# Antibody Fv variants against a GRAM domain-containing protein

The starting design is a 232-residue antibody Fv that sits against several strands, a short helix and nearby loops of its target, a GRAM domain-containing protein from Nitrososphaerota.

Target sequence: MSFEPQEGEKVLLREDCAEDRLKSGVLILTNKRILFQKTEGRMATFSKKEGEIILDIPLQAISAFRAEGFLVKKFVIVAVDQTYKFGVFSNSKWEKEMRQAKGL

Starting design: VH: QVQLVQSGAEVKKPGASVKVSCKASGYTDTNNVDHWVRQAPGQGLEWMGRIIYKYGDTKYAPRLQDRVTMTRDTSTSTVYMELSSLRSEDTAVYYCARIIYEDNGKEMYWGQGTTVTVSS VL: DVVMTQSPLSLPVTLGQPASISCKSSQSVVNIIGLTLLNWFQQRPGQSPRRLIYELSKRSSGVPDRFSGSGSGTDFTLKISRVEAEDVGVYYCMQDFHTPYTFGQGTRLEIK

Backbone model:
């Protein structure tokens, strides 16, 4: 399902990323939730299409998060008690934006 | 208002299985986490495991892991806990508890409890 | 497993007086962003449990402000500033940081 913003929802960050189990997609942080949207069907091509949203996690369900790594940069979240490690370019920016979005 | 209604009391023999249902009403289709907690007569509370309702992901207490299965049916807003190879020490009240994540925090609701008695 | 140890196990209290229940965890229950994943539950006689406090000190909706949670390190306290008749029941601390999640053994509060 494609990403459709809710009433009053604003995208704070959006970045192409990879995660070990979810593979390639787009990580999207909003003022309400974090989402992972698959890159539809074309992992090795230049064709990028919005694919299925396979994670849609409200900010209140994120119990921990951090930037991790220096050479292999990850943005790590714990959703309830499930850990995801997203390969992102500016992991410290993701941590800062998440902290602000959660009012921390 | 959200209510969790559990299936009725059960009497089982050792070695049997029991499947307890927990149906949510007054609320649909959110990111919920459902926990199962049991309480033996005159004893405290024991966490058995949880299911992430939207995705069906489970985690179980290690000492129950080989006997417990948690599932959900999103079409009926129902979660299930099945405990197999029942023993007398499994006699307890079994509770479902739902955490609902909202903009202003997280709310927790409990079912009324289901008494399971295991006797020969 | 994280062992949660409560004291006292039985707490007779005079109406209108304060009450304090202690809970100690065998391990830290603080996550990497500094949230303390410590909860308090109330179980009135014959009823299902009810969450009073989560994340150390946050009250659940509908919980009176006479209930407060606090702590540092592995030592935690639930306080009732002025005990009312409806507060009779068993109180449990619980950690939800380390799997399996674990409860204290309970503190029975009763009016004397």
């Amino acid at each position: 399902m494609s990403f459709e913003p809710q009433e009053g929802e604003k995208v704070l960050l959006r970045e192409d990323c990879a995660e070990d189990r979810l593979k390639s997609g787009v990580l999207i942080l909003t003022n309400k939730r974090i989402l992972f949207q698959k890159t539809e069907g074309r992992m090795a091509t230049f064709s990028k299409k919005e694919g299925e949203i396979i994670l849609d996690i409200p900010l209140q369900a994120i119990s921990a998060f951090r930037a991790e790594g220096f050479l292999v940069k990850k943005f790590v979240i714990v959703a309830v008690d499930q850990t995801y490690k997203f390969g992102v370019f500016s992991n410290s920016k993701w941590e800062k934006e998440m902290r602000q979005a959660k009012g921390l | 208002q959200v209510q969790l209604v559990q299936s009725g009391a059960e009497v089982k023999k050792p070695g049997a299985s029991v499947k307890v249902s927990c149906k949510a009403s007054g609320y649909t289709d959110t990111n919920n986490v459902d926990h199962w907690v049991r309480q033996a007569p005159g004893q405290g509370l024991e966490w058995m495991g949880r299911i992430i309702y939207k995705y069906g992901d489970t985690k179980y207490a290690p000492r129950l892991q080989d006997r417990v299965t948690m599932t959900r049916d999103t079409s009926t807003s129902t979660v299930y806990m099945e405990l197999s190879s029942l023993r007398s020490e499994d006699t307890a009240v079994y509770y479902c508890a739902r955490i609902i994540y909202e903009d202003n925090g997280k709310e927790m609701y409990w079912g009324q409890g289901t008494t399971v008695t295991v006797s020969s | 497993d994280v062992v949660m140890t409560q004291s006292p196990l039985s707490l007779p209290v005079t109406l209108g007086q304060p009450a304090s229940i202690s809970c100690k965890s065998s391990q830290s229950v603080v996550n990497i962003i500094g949230l303390t994943l410590l909860n308090w539950f109330q179980q009135r006689p014959g009823q299902s449990p009810r969450r009073l406090i989560y994340e150390l000190s946050k009250r659940s909706s509908g919980v009176p402000d006479r209930f407060s949670g606090s702590g540092s390190g592995t030592d935690f306290t639930l306080k009732i500033s002025r005990v009312e008749a409806e507060d009779v029941g068993v109180y449990y601390c619980m950690q939800d940081f380390h799997t399996p999640y674990t409860f204290g053994q309970g503190t029975r509060l009763e009016i004397k």

Numbering runs sequentially along each chain and follows no antibody scheme. CDR-L1 lies along target S63 to R66. CDR-H1 and CDR-H3 cover target P58, Q60, A61 and V80, and CDR-H3 also reaches target K32. CDR-H2 makes polar contacts with target D56, D81 and Q82, joined at D81 by CDR-L3.

All structures and binding outcomes here are computational estimates, and none has been measured. Each variant is built on and compared with the parent sequence, meaning the best design up to that point.

Variant 1. Light-chain I32L changes a CDR-L1 residue that rests against target A64 and R66. When it is introduced into the parent sequence, predicted binding declines, and the substitution is not kept. The variant cannot be placed reliably on the target. Leucine and isoleucine are both hydrophobic and equal in size, so side-chain shape may matter here.

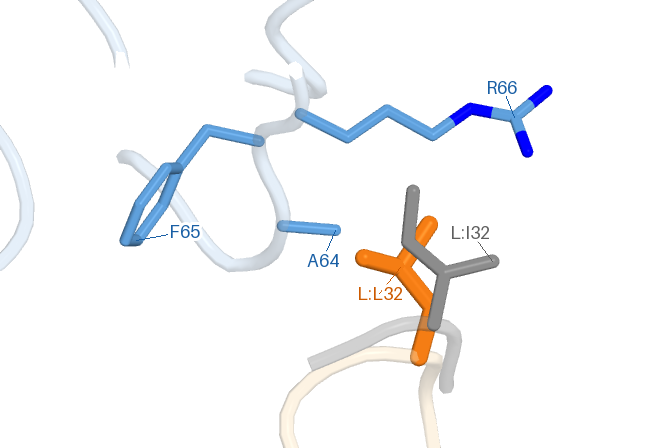
Light-chain I32L is shown with the old side chain in gray, the new one in orange and target A64, F65 and R66 in blue. The close-ups each come from a single predicted structure, whose polar contacts are dashed; the discussion ignores those that don't recur across predictions.

Variant 2. Heavy-chain Y55L replaces a CDR-H2 tyrosine that leans on target L55 and hydrogen-bonds to the backbone of target D56. In this variant, the modelled bond with the target is far weaker than in the parent sequence, so tyrosine stays. No dependable pose emerges, but a leucine side chain cannot form hydrogen bonds, which may account for part of the loss.

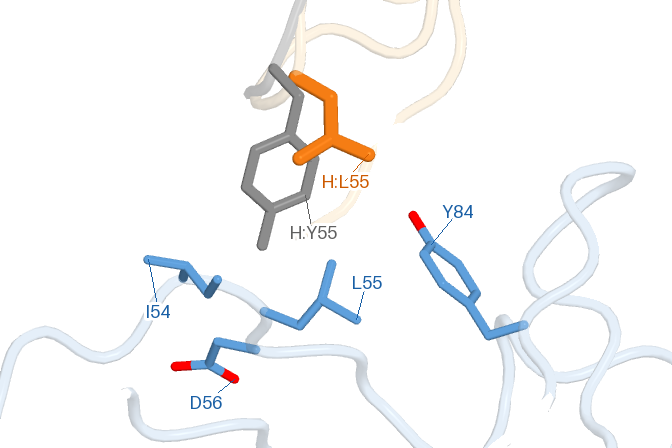
Heavy-chain Y55L is laid onto the earlier design's pose, beside target I54, L55, D56 and Y84.

Variant 3. Light-chain I32F puts an aromatic ring in place of the isoleucine on target A64 and R66. Given this substitution, predicted binding rises sharply, and the variant becomes the parent sequence. Phenylalanine keeps those contacts and extends to target F65 and V78, while heavy-chain E102 gains a backbone hydrogen bond to target Q60. The broad ring probably buries nonpolar strand surface that isoleucine and leucine cannot reach.

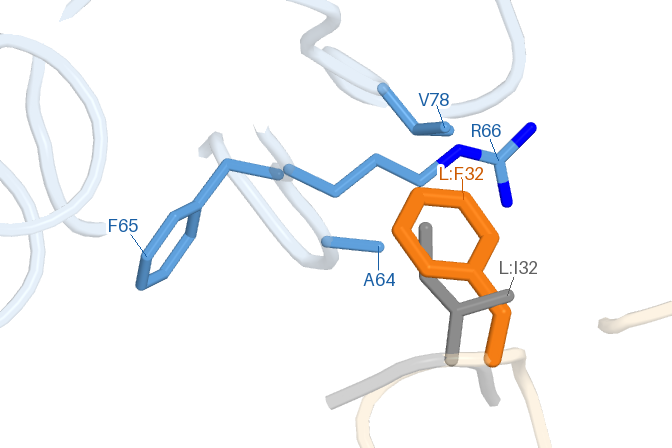
Light-chain I32F is shown with target A64, F65, R66 and V78.

Variant 4. Heavy-chain N31Y changes a CDR-H1 residue that lies against target P58. The variant is classed as affinity-enhancing in the prediction and is carried forward. Tyrosine covers target A61 as well as P58. Heavy-chain Y101 moves from target P58 to V80, and heavy-chain E102 loses its backbone bond to target Q60. Fuller coverage of this nonpolar patch is the likely benefit.

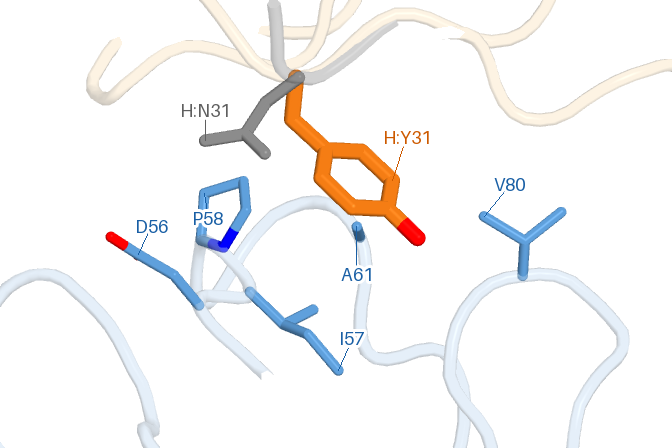
Heavy-chain N31Y is shown with target D56, I57, P58, A61 and V80.

Variant 5. Heavy-chain D34T removes a charge from a CDR-H1 position that has no lasting contact with the target. What it does to computed binding is essentially nothing, and the parent sequence stands. Threonine does not engage the target either, which probably explains the indifference.

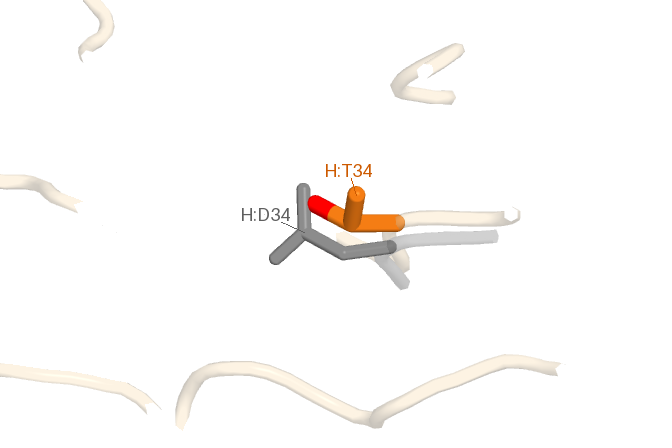
Heavy-chain D34T is shown with no target residue near enough to draw.

Variant 6. Heavy-chain R50Y, Y55N and E102L are made together. In CDR-H2, R50 forms a salt bridge with target D81 and Y55 engages target L55 and D56, while E102 in CDR-H3 only grazes target Q60. When these enter the parent sequence, predicted binding declines steeply, and none is kept. Heavy-chain Y50 rests on target V80 and heavy-chain L102 makes a backbone bond to target Q60, but heavy-chain N55 holds nothing. Heavy-chain D57 and K59 also let go of target Q82 and D81. Disruption of the CDR-H2 polar contacts is a plausible cause, though the substitutions cannot be separated here.

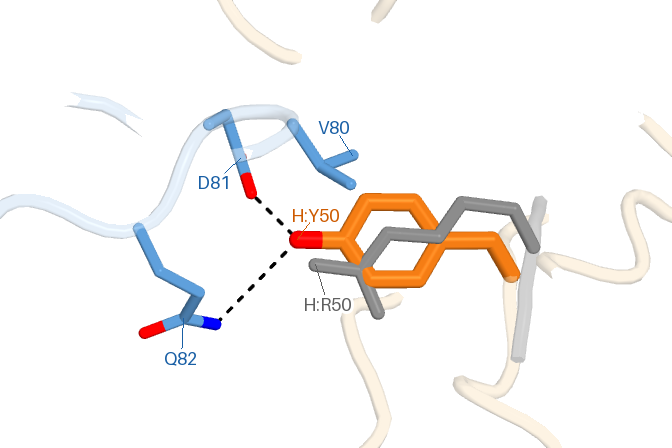
Heavy-chain R50Y is shown with target V80, D81 and Q82.

Variant 7. Light-chain F32Q puts a polar amide where the ring covers target A64, F65, R66 and V78. In this variant, the bond with the target is predicted to be weaker, so phenylalanine stays. Glutamine only brushes target A64 to R66, suggesting that lost nonpolar packing is the cost. Heavy-chain R50 takes over from D57 in bonding to target Q82, heavy-chain K54 loses its salt bridge to target D56, and light-chain L35 leaves target S63.

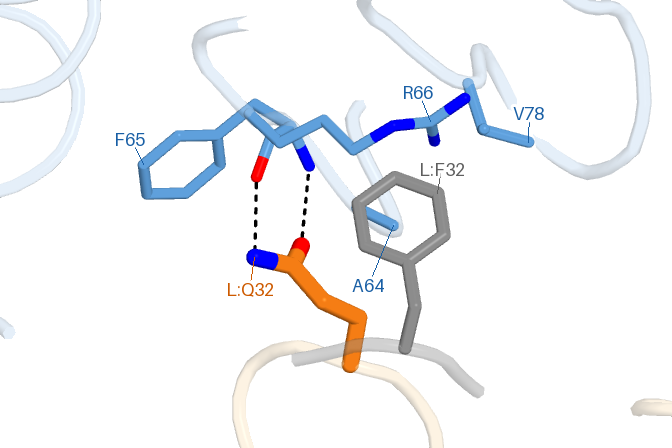
Light-chain F32Q is shown with target A64, F65, R66 and V78.

Variant 8. Heavy-chain D103R reverses the charge of a CDR-H3 residue that has a salt bridge to target K32 and a backbone hydrogen bond to target Q60. Modelled binding, given this substitution, stays about level, and the parent sequence is unchanged. The backbone bond survives, while arginine sits near the like charge of target K32. The salt bridge apparently contributes little, perhaps because water screens it.

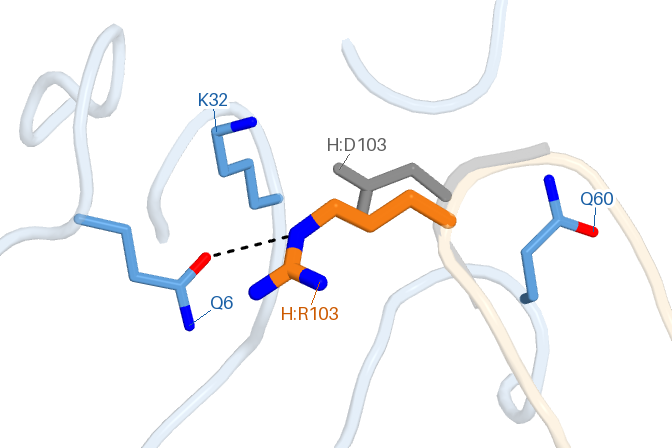
Heavy-chain D103R is shown with target Q6, K32 and Q60.

Variant 9. Heavy-chain D103Q makes the same partner of target K32 and Q60 uncharged. Its predicted classification is affinity-neutral, and it is not adopted. Again the salt bridge goes and the bond to target Q60 remains. With acidic, basic and neutral residues faring alike, this position seems to act mainly through its backbone.

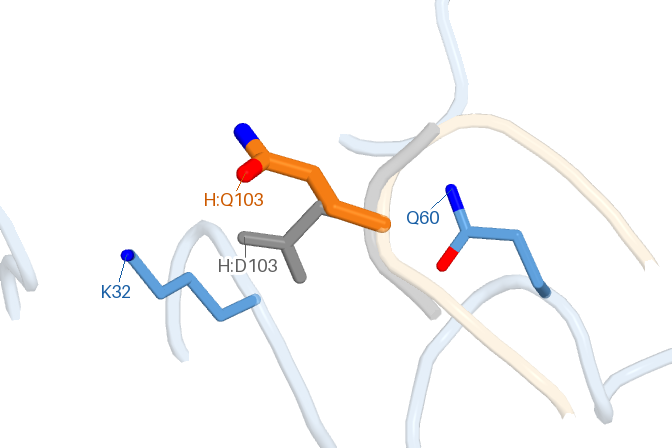
Heavy-chain D103Q is shown with target K32 and Q60.

Variant 10. Light-chain I33M changes a CDR-L1 residue that sits against target A64 and F65. Its expected effect on binding is essentially nil, so isoleucine remains. Methionine touches the same residues and appears to be an equivalent hydrophobic partner.

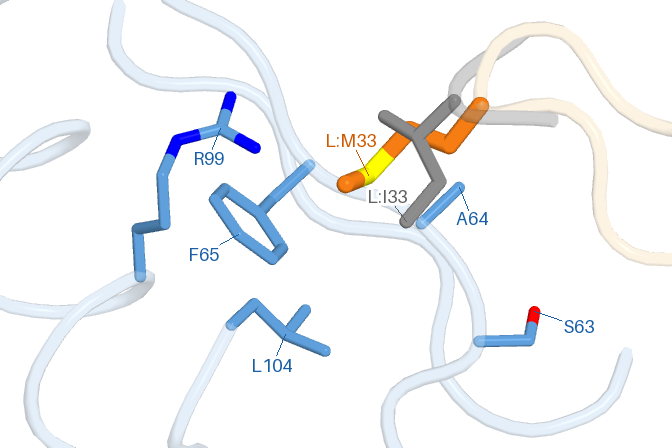
Light-chain I33M is shown with target S63, A64, F65, R99 and L104.

Variant 11. Heavy-chain Y31N and E102L are combined with light-chain F32L. Beforehand, the tyrosine covers target P58 and A61, the glutamate skims target Q60, and the phenylalanine spans target A64 to R66 and V78. When the set is introduced, computed binding falls a long way, and it is discarded. Heavy-chain L102 makes a backbone bond to target Q60, but heavy-chain N31 keeps only target P58, and light-chain L32 only target A64 and R66. Heavy-chain Y101 shifts from target V80 to P58, and light-chain L35 loses target S63. Removing both rings is the likely cause, in line with variants 3 and 4.

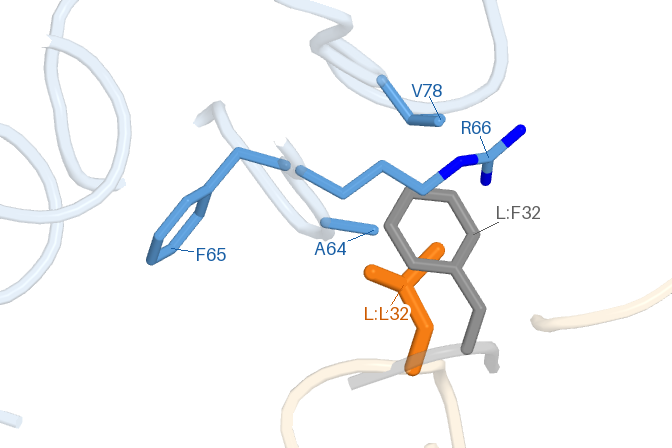
Light-chain F32L is shown with target A64, F65, R66 and V78.

Variant 12. Heavy-chain G105Q adds a side chain where CDR-H3 lightly meets target Q60. In this variant, the modelled bond is about as strong as in the parent sequence, which is retained. Glutamine remains just as peripheral. Heavy-chain K106 now lies against target Q60 and bonds to its backbone, but these added contacts bring no evident benefit.

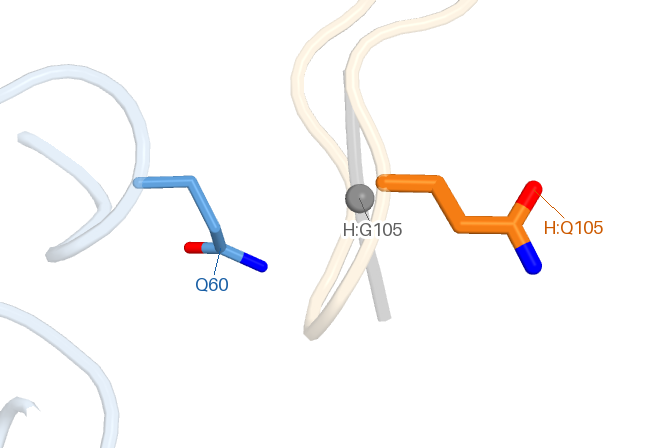
Heavy-chain G105Q is shown with target Q60.

Variant 13. Heavy-chain R50Y, I52H and D103Q replace, respectively, the salt-bridge partner of target D81, a CDR-H2 residue just reaching target Q82, and the partner of target K32 and Q60. Given these substitutions, predicted binding drops sharply, and none is carried forward. The new tyrosine and histidine both rest on target V80, and the tyrosine hydrogen-bonds to its backbone and to target D81. The glutamine keeps only the backbone bond to target Q60. Heavy-chain Y31, Y101 and E102 gain contacts, yet heavy-chain D57 and K59 again release target Q82 and D81. Since D103Q alone is neutral, suspicion falls on R50Y, I52H or both.

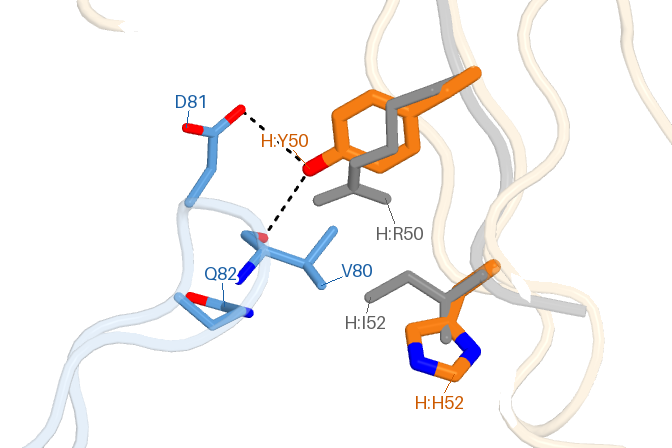
Heavy-chain R50Y and I52H are shown with target V80, D81 and Q82.

Variant 14. Heavy-chain V33I enlarges a CDR-H1 residue that has only marginal contact with target V80 in the parent sequence. What it does to predicted binding is reduce it, so valine stays. Isoleucine presses on target V80, heavy-chain Y101 moves from there to target P58, and heavy-chain E102 gains a backbone bond to target Q60. Crowding is possible, but the contacts do not clearly explain the decline.

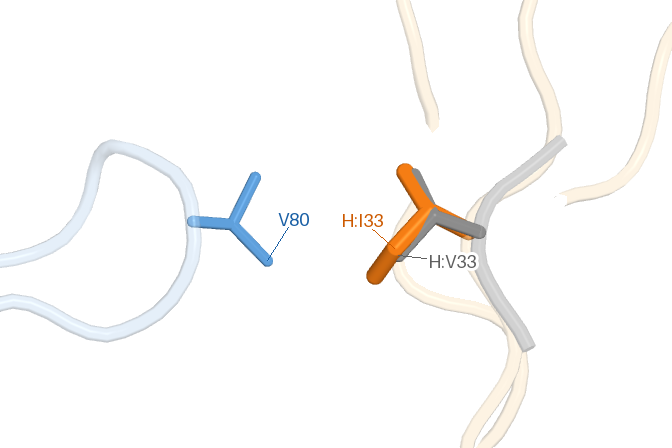
Heavy-chain V33I is shown with target V80.

Variant 15. Heavy-chain Y31W and K59R are combined with light-chain I33N. The tyrosine lies on target P58 and A61, the CDR-H2 lysine touches target D81 and bonds to its backbone, and the isoleucine meets target A64 and F65. The prediction classes this variant as affinity-enhancing, and it becomes the parent sequence. Tryptophan covers target I57, P58, A61 and V80 and hydrogen-bonds to the backbone of target D56. Arginine keeps the lysine's contacts and adds a salt bridge to target D81. Asparagine stays on target A64 and bonds to the backbone of target F65. These gains probably outweigh the packing lost by heavy-chain Y55 on target L55 and heavy-chain Y101 on target V80, but no single substitution can be credited.

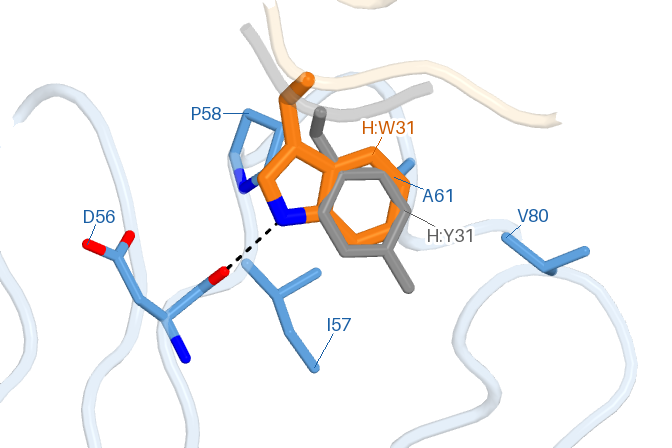
Heavy-chain Y31W is shown with target D56, I57, P58, A61 and V80.

Variant 16. Heavy-chain R50Y, now alone, replaces an arginine paired with target D81. When it is introduced into the parent sequence, modelled binding declines greatly, so arginine is kept. The Fv changes pose, with tyrosine touching target G41 and bonding to its backbone, and heavy-chain D57 and R59 lose contacts with target Q82 and D81. Similar losses in variants 6 and 13 suggest that heavy-chain R50 anchors this polar network.

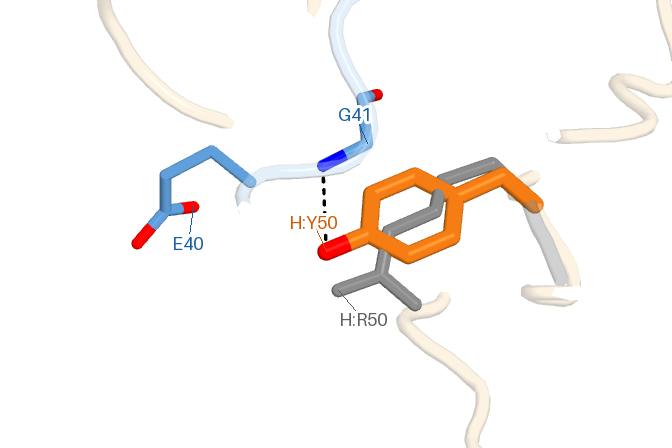
Heavy-chain R50Y is shown near target E40 and G41, with the old binder laid onto the new pose.

Variant 17. Light-chain F32N replaces the ring that now spans target A64, F65, R66, V76 and V78. In this variant, the predicted bond with the target is far weaker, and the parent sequence stands. The Fv shifts, and asparagine makes only glancing contact with target R66. It is probably too short and polar to cover the patch.

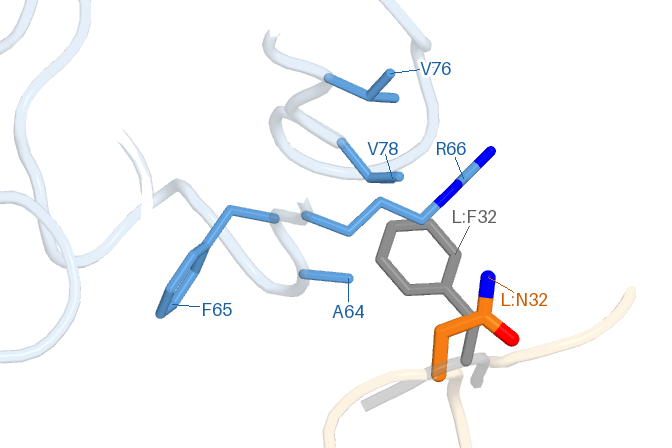
Light-chain F32N is shown with target A64, F65, R66, V76 and V78.

Variant 18. Heavy-chain R50G is combined with light-chain F32K and T99H. The arginine pairs with target D81, the phenylalanine covers the same strand patch, and the CDR-L3 threonine grazes target D81. Given these substitutions, computed binding drops steeply, and none is kept. Glycine and histidine find no stable partner, and lysine brings a positive charge close to target R66. Heavy-chain D57 loses target Q82, heavy-chain Y55 regains target L55, and light-chain N33 moves its packing from target A64 to F65. Losing both the salt bridge and the ring likely explains the result, though their shares are unknown.

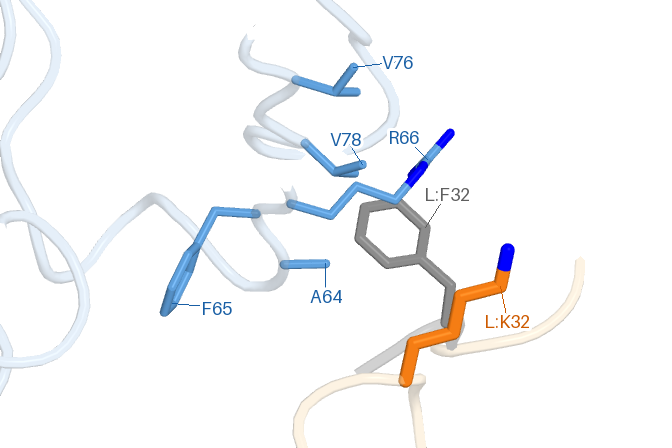
Light-chain F32K is shown with target A64, F65, R66, V76 and V78.

The best design overall is variant 15, which differs from the start by heavy-chain N31W and K59R and light-chain I32F and I33N. Its predicted binding is far better than that of the starting design, and its interface is modelled with confidence.

Final design: VH: QVQLVQSGAEVKKPGASVKVSCKASGYTDTWNVDHWVRQAPGQGLEWMGRIIYKYGDTRYAPRLQDRVTMTRDTSTSTVYMELSSLRSEDTAVYYCARIIYEDNGKEMYWGQGTTVTVSS VL: DVVMTQSPLSLPVTLGQPASISCKSSQSVVNFNGLTLLNWFQQRPGQSPRRLIYELSKRSSGVPDRFSGSGSGTDFTLKISRVEAEDVGVYYCMQDFHTPYTFGQGTRLEIK

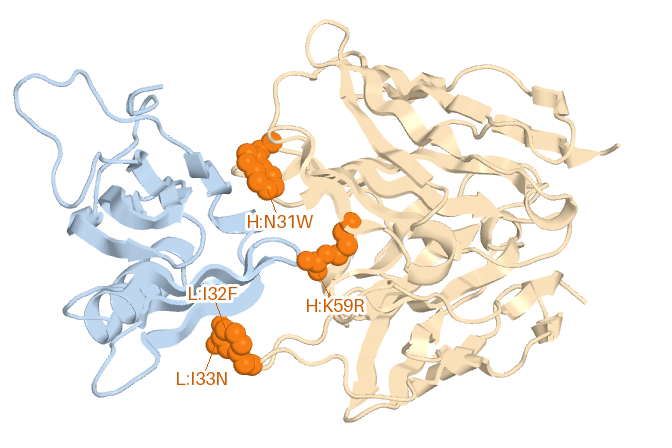
The whole final complex is shown with the target in pale blue, the binder in pale orange and side chains that differ from the start as orange spheres.

Against this target, the predictions favor aromatic cover on its nonpolar patches and positive charge at target D81. Light-chain position 32 does best with phenylalanine across target A64 to R66, V76 and V78. Heavy-chain position 31 suits a large ring over target P58 and A61, with tyrosine supported on its own and tryptophan only in combination. In CDR-H2, the predictions favor heavy-chain R50 facing target D81, supported by a basic residue at heavy-chain 59, and heavy-chain Y55 at the backbone of target D56.

The substitutions tried singly at heavy-chain 34, 103 and 105 and light-chain 33 are tolerated. The predictions disfavor aliphatic or polar replacements for light-chain F32, tyrosine at heavy-chain 50, leucine at heavy-chain 55 and isoleucine at heavy-chain 33. Extra contacts around target Q60 do not appear to make up for a lost ring or a disturbed network at target D81.